Minibinder interface with an iron-sulfur cluster assembly accessory protein

The target is an iron-sulfur cluster assembly accessory protein from Candidatus Methanollivieraceae, or possibly one domain of it. Its site spans several strands, a helix rich in charged residues and a loop containing aspartate, glycine and serine.

Target sequence: MVTVTNRAADEIKKILEEEGKEDRLLRIYLAEVDYNGPRYALKLEKGISEDDVKVERNGIGVVFERSLEIELKESQIDYIDDSCGSGFAVRDQNVGGCGYNCGSCGRC

Starting minibinder, 82 residues: SPPRFRFRFRSDGREVEFNLFVGPYVGLVRDDDDHLAIFLAIKDPELRAEIEASLRRFLAEHGFDVEFYEERGRRFARVRRQ

Predicted complex (target, then binder):
């Protein structure tokens, strides 16, 4: 099932606490699809519908459309902070293989 | 390869879709009831300025104002109807 790393959860909690918005849920939704596959985006919002799945991960309420459950099964929400940049990311936990870019390790 | 970005945004019954993607990263949007707050986690100041200028221009074209601010070491864009 979808996961939220400790680092991502910590950053989200800080963002929510700053304005007293702890009742917001982290929505994962399909933003676009291209030749590399689907790309997901993140939103902190209230409310869910009958078509949503809600789970709790690392103290964060996570919601997404039921139709995405299988697609998101191995997905991970992370906060990456390296020399190239930082931010939230939605990635497949089972993304294996190391291409040329992965083999250059630690370089953007 | 250079960062790529796309804006996707929905607010207050008006739906203007844009998403902020910078390389592998995605912007986080927080719904604050009377506005949206977009978390901008971009370290490179030149890229940040470029993205912020583009975001302001795009939002203005769609009837939204944006204010960029920093709170507790994090950069946000506050988005409201013009």
């Amino acid at each position: 099932m979808v996961t939220v790393t400790n680092r991502a959860a910590d950053e989200i909690k800080k963002i929510l606490e700053e304005e007293g918005k702890e009742d917001r849920l982290l929505r994962i939704y399909l933003a676009e699809v291209d030749y590399n596959g689907p790309r997901y985006a993140l939103k902190l919002e209230k409310g869910i519908s009958e078509d949503d799945v809600k789970v709790e991960r690392n103290g964060i309420g996570v919601v997404f459309e039921r139709s995405l459950e299988i697609e998101l099964k191995e997905s991970q929400i992370d906060y990456i902070d390296d020399s190239c940049g930082s931010g939230f990311a939605v990635r497949d936990q089972n993304v294996g293989g190391c291409g040329y870019n992965c083999g250059s390790c630690g370089r953007c | 390869s250079p960062p790529r970005f796309r804006f996707r945004f929905r607010s207050d019954g008006r739906e203007v879709e844009f998403n902020l993607f910078v390389g592998p990263y995605v912007g986080l949007v927080r719904d604050d009831d009377d506005h949206l707050a977009i978390f901008l986690a971009i370290k490179d100041p030149e890229l940040r300025a470029e993205i912020e200028a583009s975001l302001r221009r795009f939002l203005a074209e769609h009837g939204f104002d944006v204010e960029f601010y920093e709170e507790r070491g994090r950069r946000f864009a506050r988005v409201r109807r013009q």

At the start, the binder's third strand pairs with the target backbone at Leu44, and the preceding loop meets target Ile80 and Gly85 to Phe88. All structures and effects on binding here are computed estimates, presumably reasonable but not measured. Each design is made from the baseline, the best design so far, and compared with it.

1. A41P/E71R/R72N: predicted to be a better binder. Binder Glu71 sits close to target Glu18 and Glu19, whereas Arg71 rests against Glu18, plausibly relieving repulsion. Binder Asn72 gives up the contact Arg72 has with that glutamate, and Pro41, like the alanine before it, only grazes the target around Ser86. The charge reversal is an appealing explanation, but it is not tested alone. All three swaps enter the baseline.

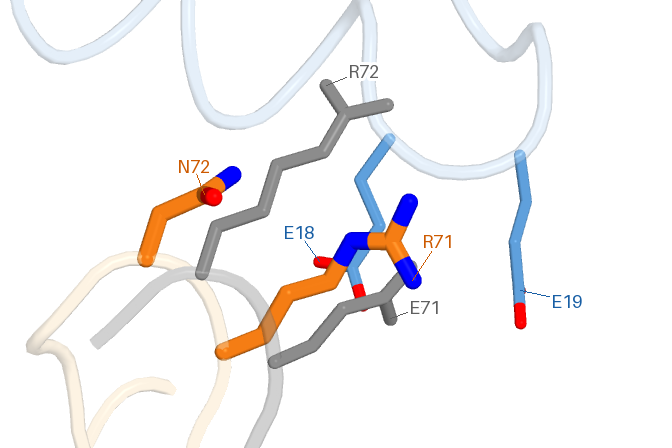
E71R and R72N beside target Glu18 and Glu19, with old side chains gray, new ones orange and target residues blue. Each close-up shows one of several predicted models, with close polar atoms joined by dashes; a bond that most other predictions lack is treated as absent in the text.

2. F21Q/L28Q/D31E is predicted to make binding much weaker. In the baseline, binder Phe21 covers target Ala31, Arg39 and Tyr40, and binder Leu28 nestles among target Leu42, Leu44 and Phe88. Binder Asp31 bonds through its backbone to target Arg24 and Leu44. The variant has no reliable bound arrangement, perhaps because polar glutamines suit these largely nonpolar contacts poorly. The baseline stays.

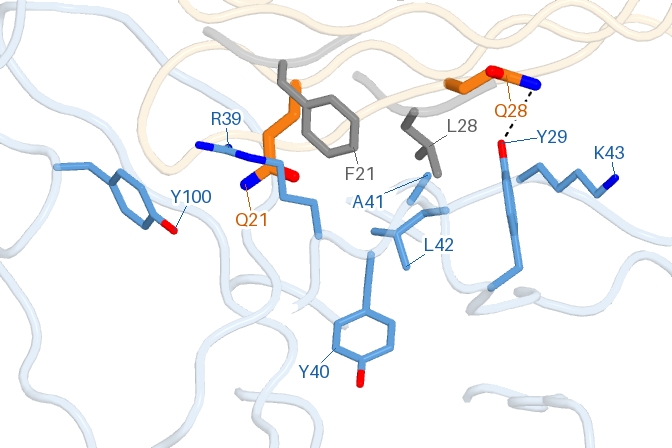
L28Q and F21Q with target residues including Arg39, Tyr40, Ala41 and Leu42.

3. As far as predicted binding goes, L28F/F76I is strongly detrimental. Binder Leu28 occupies the hydrophobic patch of target Leu42, Leu44 and Phe88, while binder Phe76 only brushes target Ile15. The variant cannot be placed with confidence. A rigid ring may fit the patch less well than leucine, though F76I could also contribute. Neither swap is kept.

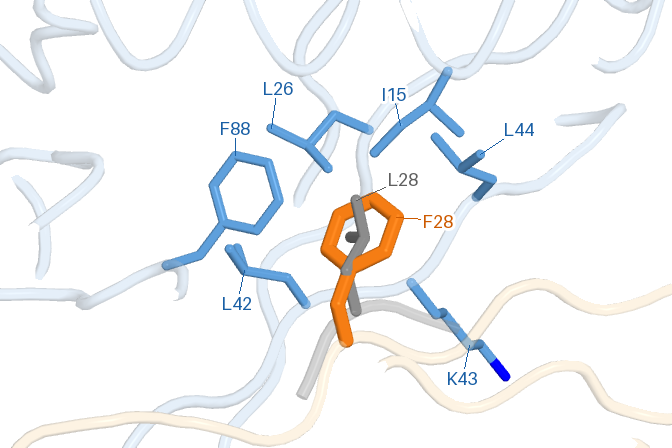
L28F among target Ile15, Leu26, Leu42, Leu44 and Phe88.

4. Relative to the baseline, Y25L/V26M is predicted to bind worse. Binder Tyr25 hydrogen-bonds to target Asp82 and the Gly85 backbone. Leucine still touches that loop but cannot make those side-chain bonds. Binder Met26 retains valine's contacts and reaches further, to target Ala89 and Val90, so the added packing apparently fails to offset the losses. Both swaps are dropped.

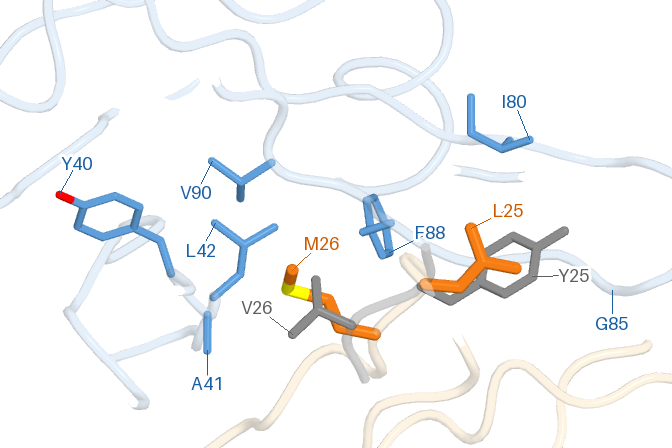
Y25L and V26M with target Leu42, Ile80, Gly85, Phe88 and Val90.

5. Swapping in P24T/I42L/K43N is expected to leave a much weaker binder. Binder Pro24 and Ile42 have only glancing contacts, but binder Lys43 forms a salt bridge with target Asp81 and hydrogen bonds with Asp82, Cys84 and Ser86. No convincing complex emerges for the variant. Short, neutral asparagine probably cannot hold this acidic loop as lysine does, and losing proline may loosen the binder. The baseline is unchanged.

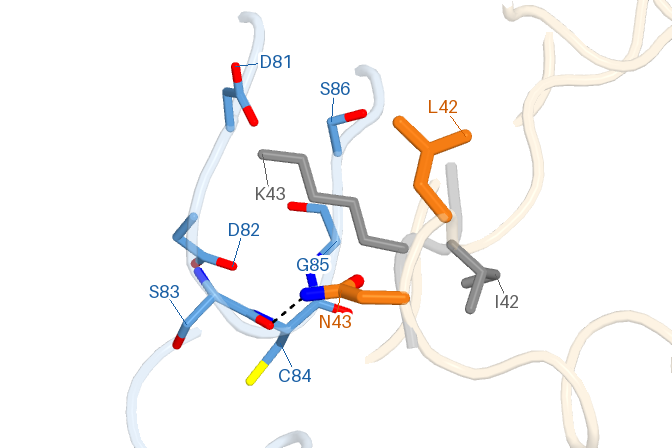
K43N and I42L beside the target stretch from Asp81 to Ser86.

6. R30H: predicted to be a much worse binder. Binder Arg30 hydrogen-bonds to the backbone of target Ile15 and pairs with Glu19. Histidine keeps only the packing against target Lys21 and Leu44. Next door, binder Asp31 loses its backbone bonds to target Arg24 and Leu44. Arginine's reach and charge therefore seem to secure both the helix contact and the end of the paired strand. Arg30 stays.

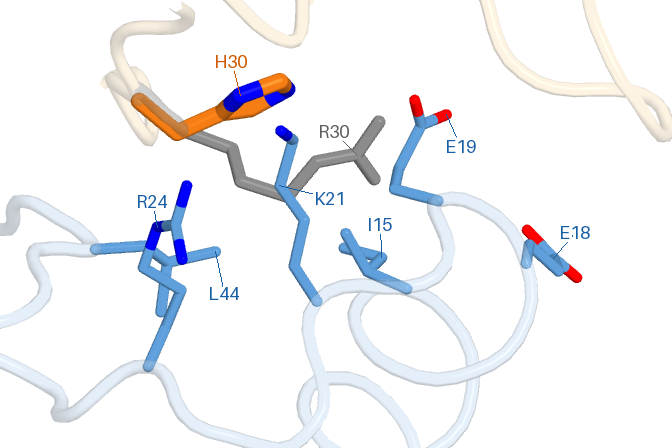
R30H with target Ile15, Glu19, Lys21, Arg24 and Leu44.

7. E17R/V26T makes predicted binding stronger. Binder Thr26 keeps valine's branched shape and its backbone bond to target Phe88, while adding a hydrogen bond to the target's Val90 backbone and packing against Ala89 and Val90. Binder Arg17 lies against target Tyr29, which glutamate scarcely reaches. Binder Gly27 also gains a backbone bond to target Leu42, extending the strand pairing. Either swap could be responsible, and both join the baseline.

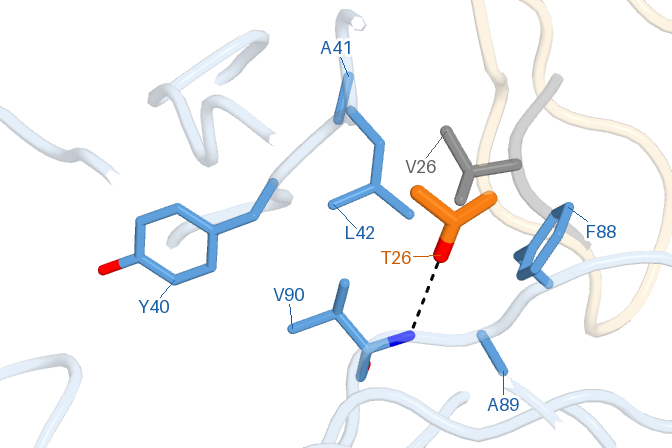
V26T with target Ala41, Leu42, Phe88, Ala89 and Val90.

8. For binding to the target, D31E is predicted to be detrimental. Binder Glu31 preserves aspartate's backbone bonds and gains a salt bridge to target Lys43, as does binder Glu15. However, the longer side chain brings its negative charge close to target Glu45. That repulsion may outweigh the new pairings. The binder keeps Asp31.

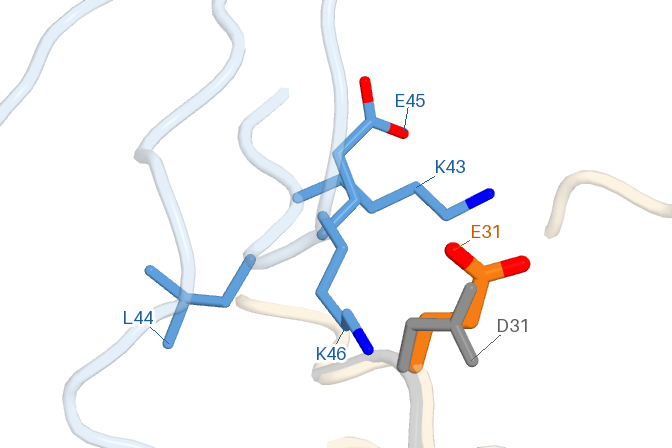
D31E beside target Lys43, Leu44, Glu45 and Lys46.

9. Compared with the baseline, Y25K/V29G/P41G is expected to bind far worse. The swaps remove the binder's Tyr25 ring from target Ile80 and put glycine at positions that bond through the backbone: binder Val29 to target Leu42 and Leu44, and binder Pro41, in this baseline, to target Ser86. The variant's placement is uncertain. Added flexibility may compound the loss of the ring. None is carried forward.

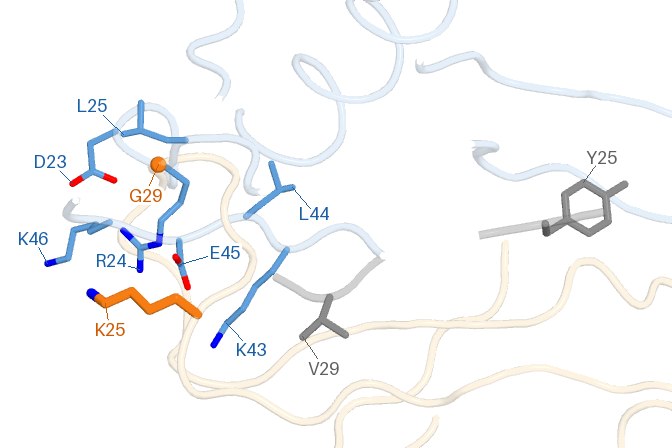
Y25K and V29G laid onto the earlier design's pose, with target Arg24, Lys43, Leu44 and Glu45.

10. Swapping in Y25L alone is expected to weaken binding. Binder Leu25 still lies against target Ile80 and Gly85 to Gly87, but the hydrogen bonds to Asp82 and Gly85 disappear. Binder Thr26 also loses its hold on target Ala89 and Val90. New backbone bonds to target Arg39 apparently do not compensate, suggesting that tyrosine's hydroxyl and shape matter beyond simple hydrophobicity. Tyr25 remains.

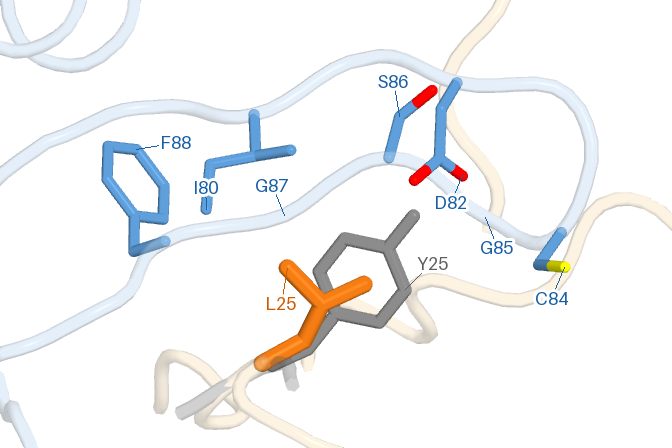
Y25L with target Ile80, Asp82, Gly85, Ser86 and Gly87.

11. G23S/D33E/F76M: modelled as a far poorer binder. Binder Gly23 lightly touches target Arg39, binder Asp33 pairs with target Lys21 and Arg24, and binder Phe76 rests on target Ile15. The variant yields no trustworthy complex, and these contacts do not explain so large a drop. One possibility is that the binder's loop needs a backbone shape that favors glycine. The baseline stands.

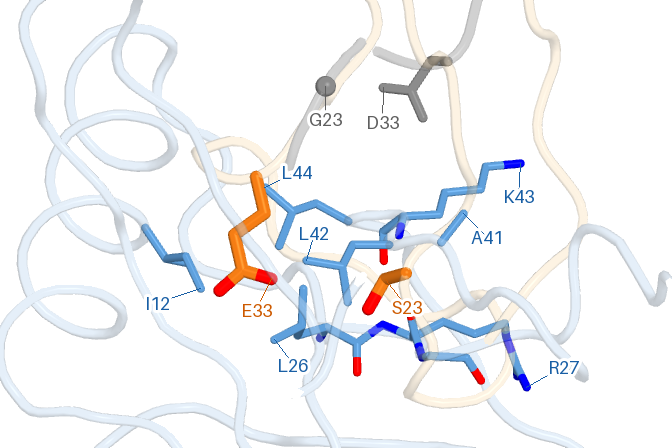
D33E and G23S laid onto the earlier design's pose, with target Leu26 to Ile28 and Ala41 to Leu44.

12. R10Q/L28D/P41K makes modelled binding much weaker. Binder Arg10 and Pro41 bond to the backbones of target Leu30 and Ser86, respectively, but the variant has no dependable pose in which to follow them. The likeliest problem is binder Asp28, which would bury a charge against target Leu42, Leu44 and Phe88, although its effect is not isolated. All three swaps are discarded.

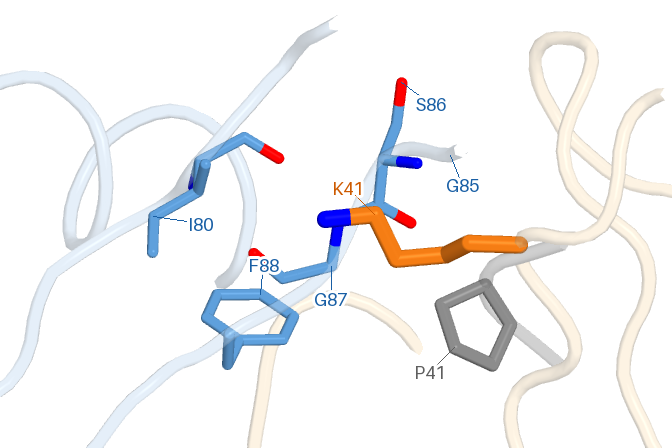
P41K laid onto the earlier design's pose, with target Ile80 and Gly85 to Phe88.

13. In terms of predicted binding, R8Q/R10Q/F21Y is detrimental. Binder Gln8 trades a salt bridge with target Glu32 for a hydrogen bond, and binder Gln10 no longer reaches target Leu30. Binder Tyr21 stays against target Arg39 but leaves Ala31, while binder Thr26 loses target Ala89 and Val90. Each swap gives something up, so the cost may be shared. The baseline is retained.

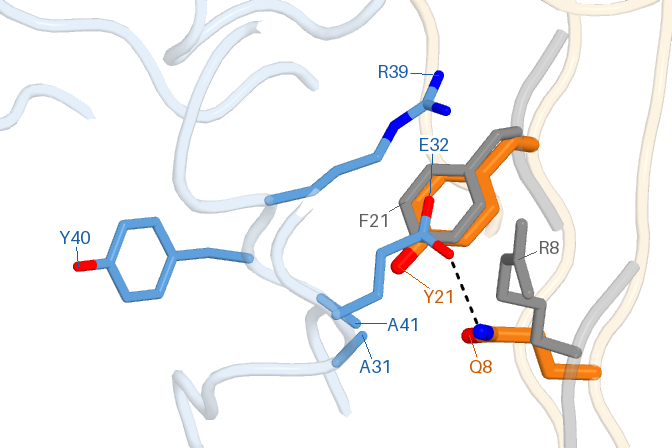
F21Y and R8Q with target Ala31, Glu32 and Arg39.

14. Relative to the baseline, R30Y/I42S/R74I is predicted to bind much worse. Both binder arginines engage the target helix: Arg30 bonds to its Ile15 backbone, and Arg74 forms salt bridges with its Glu11 and Glu18. Binder Ile42 makes little contact. The variant cannot be confidently positioned. Removing positive charge beside these glutamates is a plausible cause, consistent with R30H. None of the swaps is adopted.

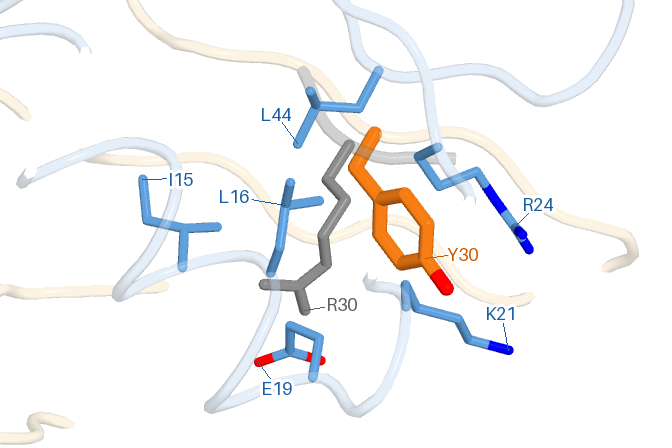
R30Y with target Ile15, Leu16, Glu19, Lys21 and Leu44.

15. Swapping in P41A/R71L is predicted to leave a weaker binder. Returning binder position 41 to alanine loses the backbone bond to target Ser86, perhaps because proline holds the loop in a suitable shape. Binder Leu71 touches target Glu19 but lacks arginine's salt bridge to it and hydrogen bond to target Glu18. Either loss could matter. Pro41 and Arg71 stay.

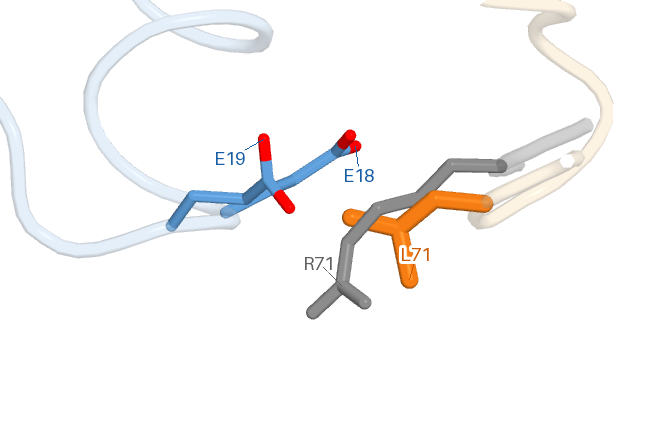
R71L beside target Glu18 and Glu19.

16. L28F/D44L: expected to be a much worse binder. Binder Phe28 keeps leucine's partners and adds target Ile15, while binder Leu44 settles against target Cys84 and Cys108, where aspartate only skims Cys84. Yet binder Thr26 loses target Val90, and binder Pro24 loses target Tyr100. Together with design 3, this suggests that a larger residue at binder position 28 disturbs the surrounding fit, though L28F is never tested alone. The baseline holds.

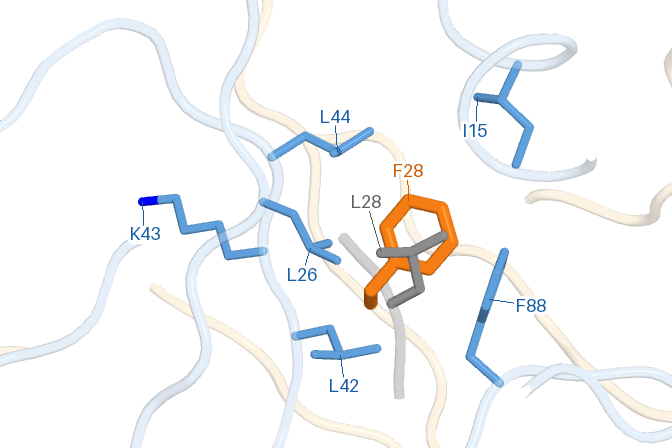
L28F with target Ile15, Leu42, Leu44 and Phe88.

17. P24H is predicted to make binding stronger. Binder His24 keeps proline's contact with target Tyr100 and adds packing against target Ile80 and a hydrogen bond to Asp82. Nearby, binder Phe21 reaches target Ala41, and the binder's Gly23 backbone bonds to target Arg39. A ring that can both pack and donate a hydrogen bond seems well suited to this partly nonpolar, partly acidic surface. The swap is kept.

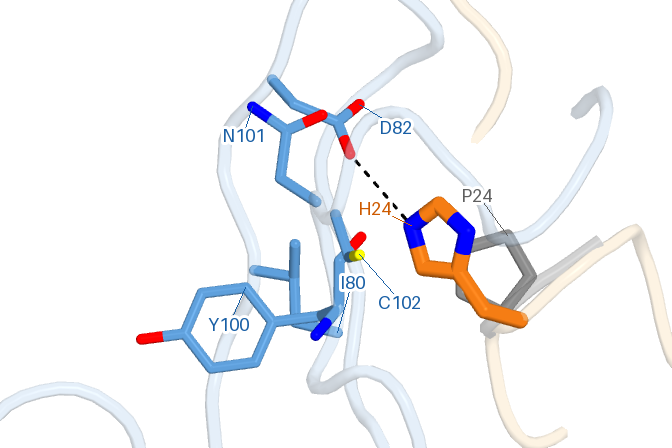
P24H with target Ile80, Asp82 and Tyr100.

The best design overall carries E17R/P24H/V26T/A41P/E71R/R72N and is predicted to bind far better than the starting minibinder, with a confidently modelled interface.

Final sequence: SPPRFRFRFRSDGREVRFNLFVGHYTGLVRDDDDHLAIFLPIKDPELRAEIEASLRRFLAEHGFDVEFYERNGRRFARVRRQ

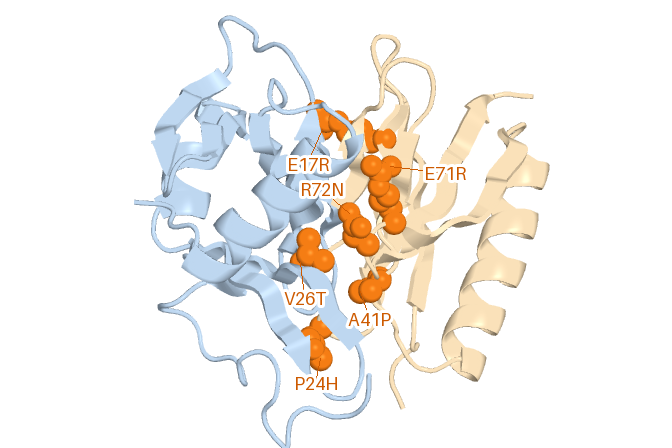
The whole final complex, with the target pale blue, the binder pale orange and side chains that differ from the start as orange spheres.

The predictions favor a binder whose residues 26 to 31 pair with the target backbone at Phe88, Leu42 and Leu44. At the center, binder Leu28 supplies a medium-sized aliphatic side chain for the hydrophobic patch. In the preceding binder loop, His24 and Tyr25 offer rings that pack against target Ile80 and hydrogen-bond to Asp82, while the binder's small, polar Thr26 reaches the target's Val90 backbone. Binder Phe21 provides a nonpolar ring over target Ala31 and Arg39.

Around this core, the predictions favor long, positive side chains: binder Arg30, Arg71 and Arg74 along the target helix, binder Lys43 at target Asp81, and binder Arg8 at target Glu32. Of these, only Arg30 is tested alone. Single swaps argue against histidine at binder position 30, leucine at 25 and a longer acid at 31. Combined swaps suggest also avoiding polar, charged or aromatic residues at binder position 28, glycine in the paired strand, and replacement of Gly23 or Pro41. Extra contact is not favored when it brings like charges together or disrupts existing hydrogen bonds.